Mutating a nanobody against a Rhodococcus DUF6802 protein

The target was a DUF6802 domain-containing protein from Rhodococcus, possibly a single domain of it.

Target sequence: MATMDSPLLPELDPESFGHGSGPVALTDLTHDIDGDGVLDTQTFVVGDSTVVASDMDGDGDADHLTMFDSSGGFESWEFQRHDDGTETWTRTDEGNLSGL

Starting nanobody, numbered sequentially along the chain: QVQLVESGGGSVQAGGSLRLSCAASGSISSILRMAWFRQAPGKGREGVAVIFSTGLSYDAVKGRFTISQDNAKNTLYLQMNSLKPEDTAMYYCAADHNFYNVRSLLRPEGYAYWGQGTQVTVSS

All structures, and every verdict on whether a mutation strengthened, weakened or maintained binding, came from computation rather than measurement.

The first variant changed the nanobody's Phe52 to Met and Tyr58 to Leu, both in CDR2, and predicted binding was about the same. Phe52 had rested against the target's Phe68, which methionine only grazed. Leu58 kept the tyrosine's contact with target Leu97 but lost its packing and backbone hydrogen bond at target Ser98. The starting design remained the template for further mutation.

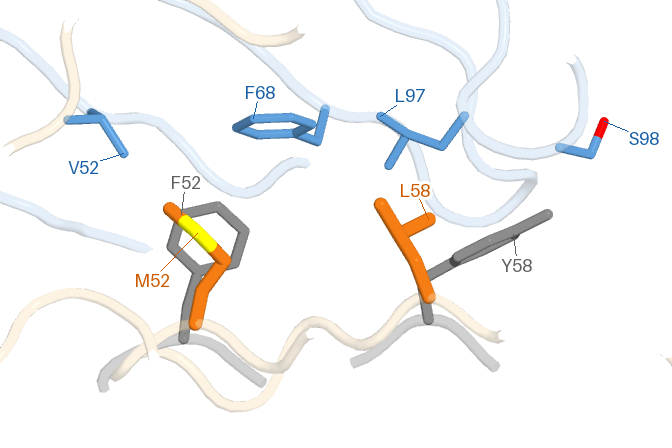
Phe52 to Met and Tyr58 to Leu, with old side chains in gray, new ones in orange, and target Val52, Phe68, Leu97 and Ser98 in blue. Only one of the repeated predictions is pictured each time, with dashes for its possible hydrogen bonds; the text counts only contacts that most of the models share.

Mutating Thr54 to Ser, also in CDR2, made no appreciable difference to predicted binding and was not kept. Threonine had touched the target's Thr43, Val45 and Thr50, whereas serine, a methyl group smaller, reached only Thr43. That extra packing appeared dispensable.

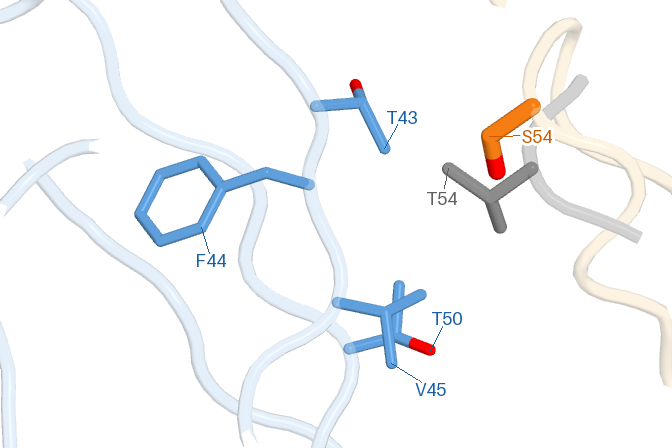
Thr54 to Ser, with target Thr43, Phe44, Val45 and Thr50.

Next door, Ser53 to Asn gave a predicted gain and became the template. Serine had scarcely reached the target's His31 and Thr43, while the longer asparagine hydrogen-bonded to Thr43. An amide pairs well with a threonine hydroxyl, which may have contributed.

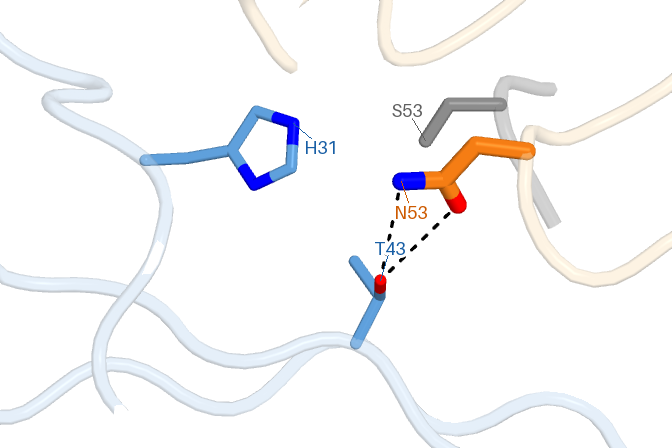
Ser53 to Asn, with target His31 and Thr43.

A variant combining Asn53 to Pro with Tyr58 to Gly was expected to be a weaker binder and was discarded. Proline lost the bond to target Thr43 and lay against target Phe68 instead. Gly58 made no lasting contact where tyrosine had touched the target's Ser71, Gly72, Leu97 and Ser98. Either mutation could have been responsible.

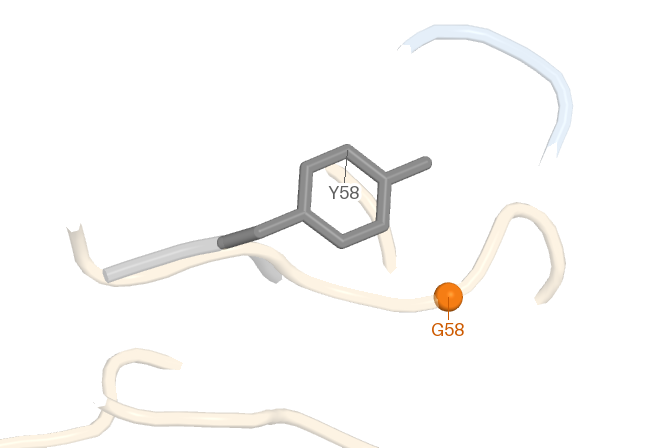
Tyr58 to Gly, with the old nanobody laid onto the new pose and no target residue near enough to draw.

Asn53 to Pro alone also produced a predicted loss, leaving the template unchanged. The bond to target Thr43 disappeared, as did the packing of the nanobody's Leu32 against that residue. Proline restricts the backbone, so it may have held CDR2 in a less suitable shape.

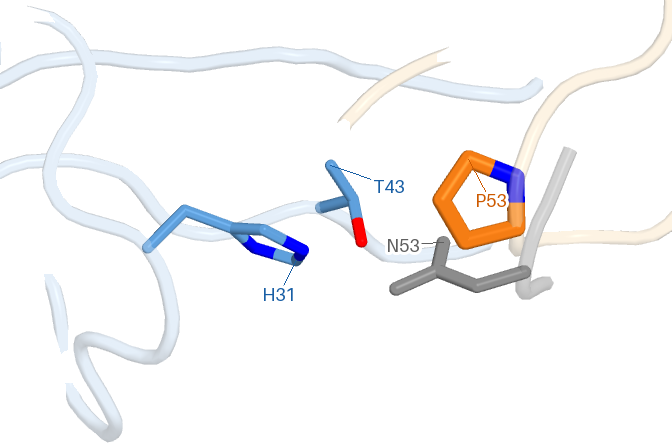
Asn53 to Pro, with target His31 and Thr43.

With Phe52 to Leu and, in CDR3, Asn98 to Ser, predicted binding was much stronger, and both mutations entered the template. Each smaller residue kept its predecessor's partner, Leu52 against target Phe68 and Ser98 against target Ile33. The nanobody's Thr54 and Tyr58 actually lost hydrogen bonds. The contacts therefore did not explain the gain, and neither mutation could be credited separately.

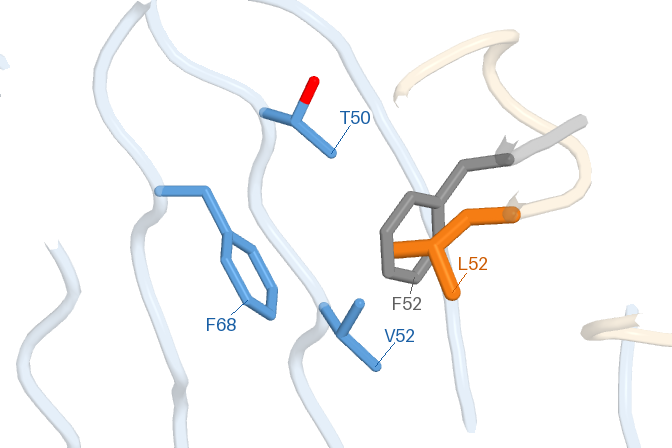
Phe52 to Leu, with target Thr50, Val52 and Phe68.

Leu56 to Arg, in CDR2, was expected to hurt binding badly and was rejected. Leucine had packed against the target's Thr50 and Phe68. Arginine hydrogen-bonded to target Thr50 and to the backbone of Asp48 and Asp69, but left Phe68. Polar bonds, which compete with water, probably could not repay the lost hydrophobic contact.

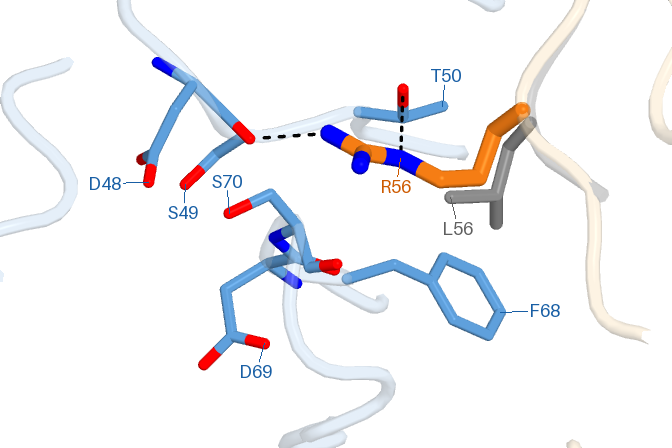
Leu56 to Arg, with target Asp48, Thr50, Phe68, Asp69 and Ser70.

Pairing Ser30 to Arg in CDR1 with Tyr100 to Lys in CDR3 left predicted binding essentially level, and the template stood. Both original residues were peripheral, serine brushing target His31 and tyrosine brushing target Asp34 and His64. Arginine packed against target Thr30 and bonded to its backbone, while lysine hardly touched His64. The added positive charge brought no evident benefit, despite the acidic target.

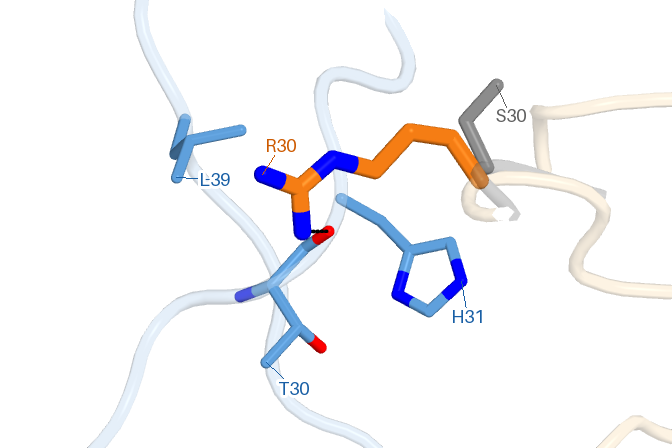
Ser30 to Arg, with target Thr30, His31 and Leu39.

Phe99 to Ile together with Val102 to Thr, both in CDR3, caused a large predicted loss and was dropped. Phe99 had covered the target's Val52, Thr66 and Phe68, and Val102 had met its Phe68 and Phe74. The variant could not be placed reliably on the target, so its contacts were uncertain. Removing a ring and adding a hydroxyl plausibly spoiled the fit to this largely nonpolar sheet surface, although the two effects were not separated.

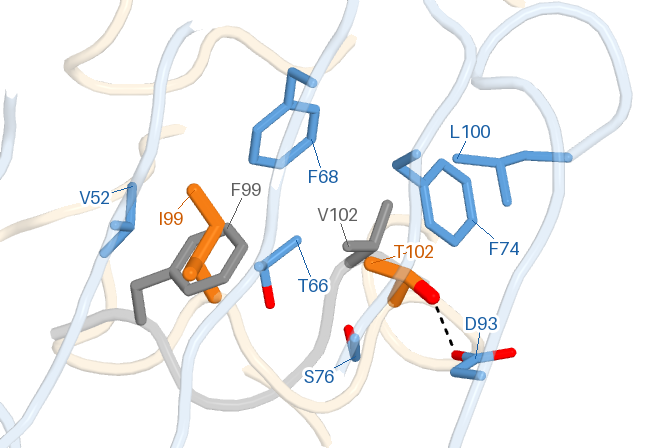
Phe99 to Ile and Val102 to Thr, with target Val52, Thr66, Phe68 and Phe74.

Ser30 to Thr was predicted to be neutral and was not adopted. A glancing contact with target His31 became a backbone hydrogen bond, and the nanobody's Thr54 and Ser98 also gained bonds. Additional hydrogen bonds were evidently no guarantee of a predicted gain.

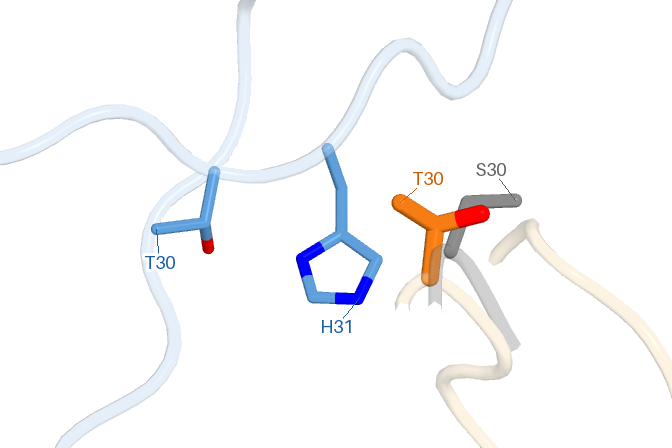
Ser30 to Thr, with target Thr30 and His31.

When Tyr58 to Gly was tested alone, predicted binding was far weaker, and tyrosine was retained. Its ring had packed against Leu97 and Ser98 in a target helix, which glycine could only skim. The position seemed to need a substantial side chain, since leucine had been tolerated in the first variant.

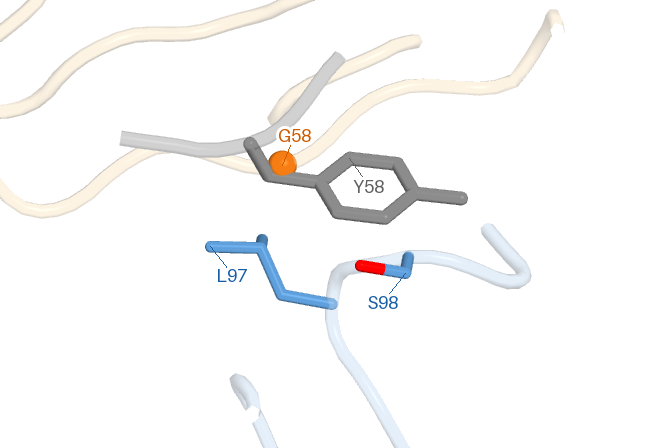
Tyr58 to Gly, with target Leu97 and Ser98.

Asn53 to Gly left predicted binding much as it was, so asparagine stayed. Its hydrogen bonds to the target's His31 and Thr43 vanished, but the nanobody's Ile31 and Gly55 formed backbone bonds to target His31 and Thr50, respectively. The asparagine's bonds were thus not essential, perhaps because flexible glycine allowed a compensating adjustment that proline did not.

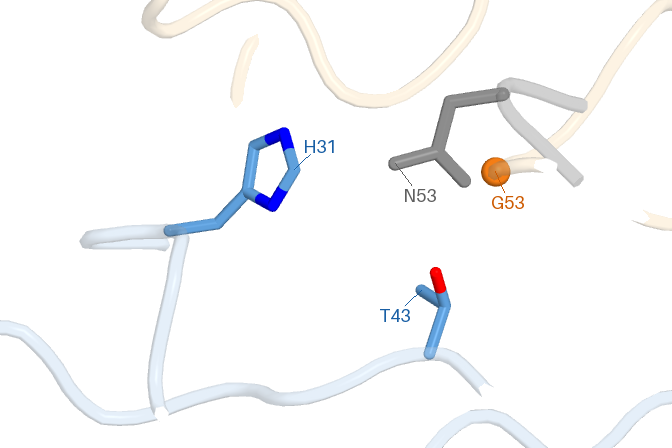
Asn53 to Gly, with target His31 and Thr43.

Ser29 to Asn, in CDR1, was expected neither to help nor to hurt and was set aside. Both residues only brushed target His31, suggesting that this position lay too near the edge to matter much.

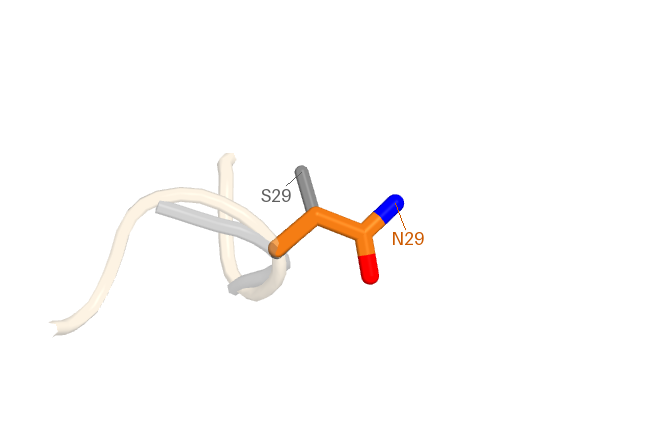
Ser29 to Asn, with no target residue near enough to draw.

Leu56 to Trp yielded a variant expected to be a stronger binder, and it became the template. Tryptophan kept leucine's packing on the target's Thr50 and Phe68, extended to its Leu97 and hydrogen-bonded to the backbone of its Asp69. Arginine had also bonded there, so the likely advantage was a broad ring that offered a hydrogen-bond donor while preserving and enlarging the hydrophobic contact.

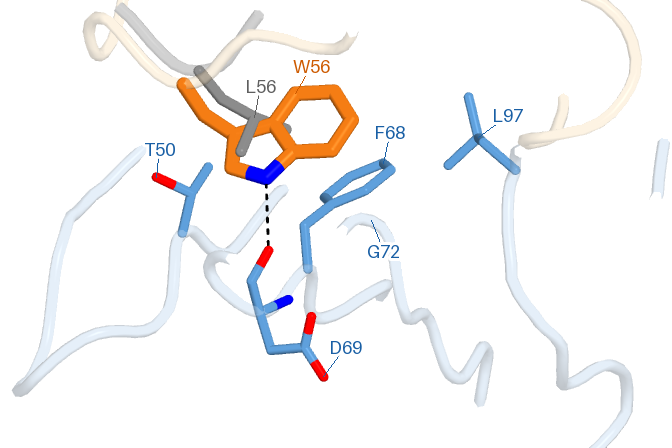
Leu56 to Trp, with target Thr50, Phe68, Asp69 and Leu97.

Predicted binding fell sharply with Val102 to Ile and Leu105 to Tyr in CDR3, and neither was carried forward. Ile102 still met the target's Phe68 and Phe74 but exchanged Leu97 for Thr66, while Tyr105 kept Phe68 and added Leu97. Elsewhere, the nanobody's Leu32 and Asn53 lost contact with target Thr43. The combined bulk may have displaced the nanobody, though neither mutation could be blamed alone.

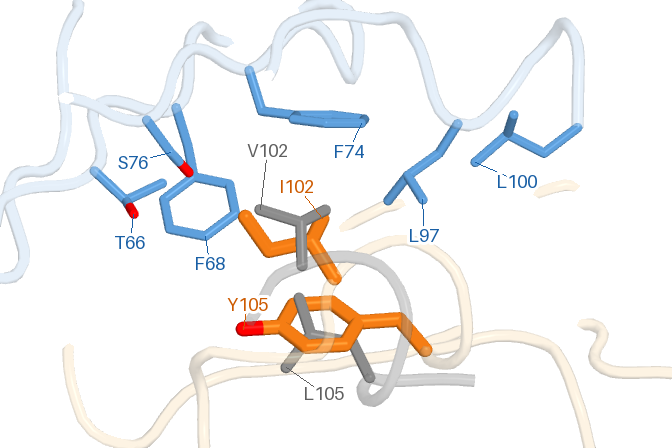
Val102 to Ile and Leu105 to Tyr, with target Thr66, Phe68, Phe74 and Leu97.

Thr54 to Tyr was expected to weaken binding greatly, and the template was kept. Threonine had fitted against the target's Thr43, Phe44, Val45 and Thr50, hydrogen-bonding to Thr50. Tyrosine retained only Thr43 and Phe44, and the nanobody's Leu32 and Asn53 again lost Thr43. Because serine had been tolerated, excess size was a likelier cause than the missing contacts.

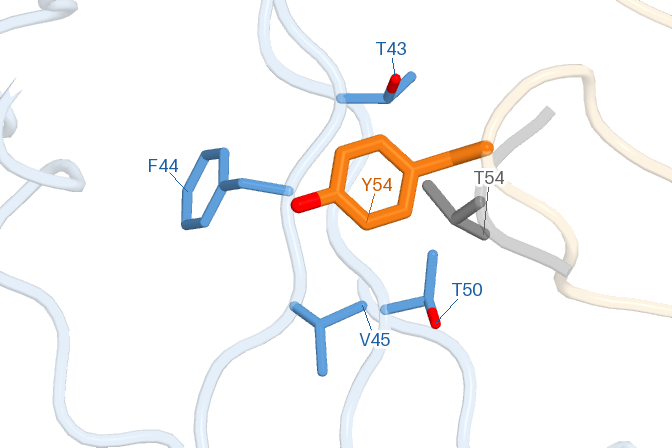
Thr54 to Tyr, with target Thr43, Phe44, Val45 and Thr50.

Tyr58 to Phe preserved predicted binding without improving it and was not taken up. The ring still packed against the target's Gly72, Leu97 and Ser98, but the bond to the Ser98 backbone was lost with the hydroxyl. Set beside the glycine result, this suggested that nonpolar bulk mattered more than the bond.

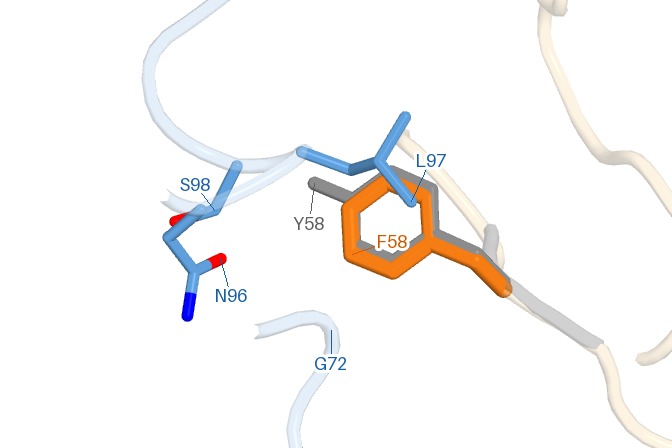
Tyr58 to Phe, with target Gly72, Asn96, Leu97 and Ser98.

The best design overall carried Phe52 to Leu, Ser53 to Asn, Leu56 to Trp and Asn98 to Ser. Its interface was modelled with confidence, and its predicted binding was much stronger than that of the starting nanobody.

Final sequence: QVQLVESGGGSVQAGGSLRLSCAASGSISSILRMAWFRQAPGKGREGVAVILNTGWSYDAVKGRFTISQDNAKNTLYLQMNSLKPEDTAMYYCAADHSFYNVRSLLRPEGYAYWGQGTQVTVSS

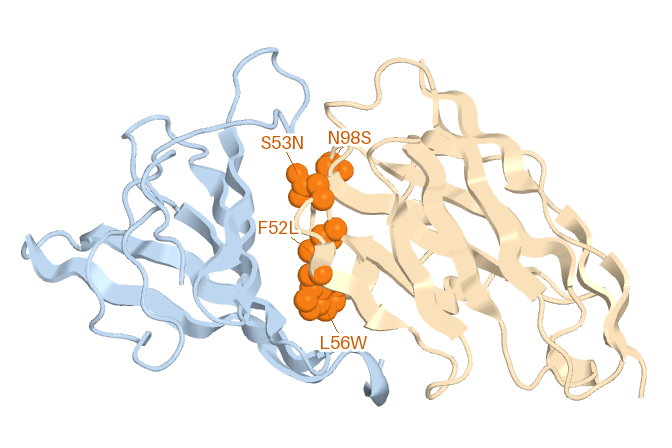
The whole final complex, with the target in pale blue, the nanobody in pale orange and the side chains that differ from the start as orange spheres.

The predictions favored close hydrophobic coverage of the target's Phe68, Phe74 and Leu97. The nanobody's Leu52, Trp56, Phe99, Val102 and Leu105 converged on Phe68, with Val102 also reaching Phe74 and Leu106 adding contact with Leu97. Position 56 did best with a large aromatic side chain, and position 58 needed nonpolar bulk, with its hydroxyl optional. Near target Thr43, the predictions favored a small residue at nanobody position 54 and asparagine or glycine at 53. Leu52 and Ser98 were supported only as a pair. The nanobody's Arg103 formed a salt bridge with target Asp93 but was never tested, and the mutations at nanobody positions 29, 30 and 100 mattered little.

The predictions argued against proline at nanobody position 53, tyrosine at 54, arginine at 56 and glycine at 58, and against both paired changes to the hydrophobic residues of CDR3. On this target, well-fitted nonpolar packing was a better guide to predicted binding than added hydrogen bonds.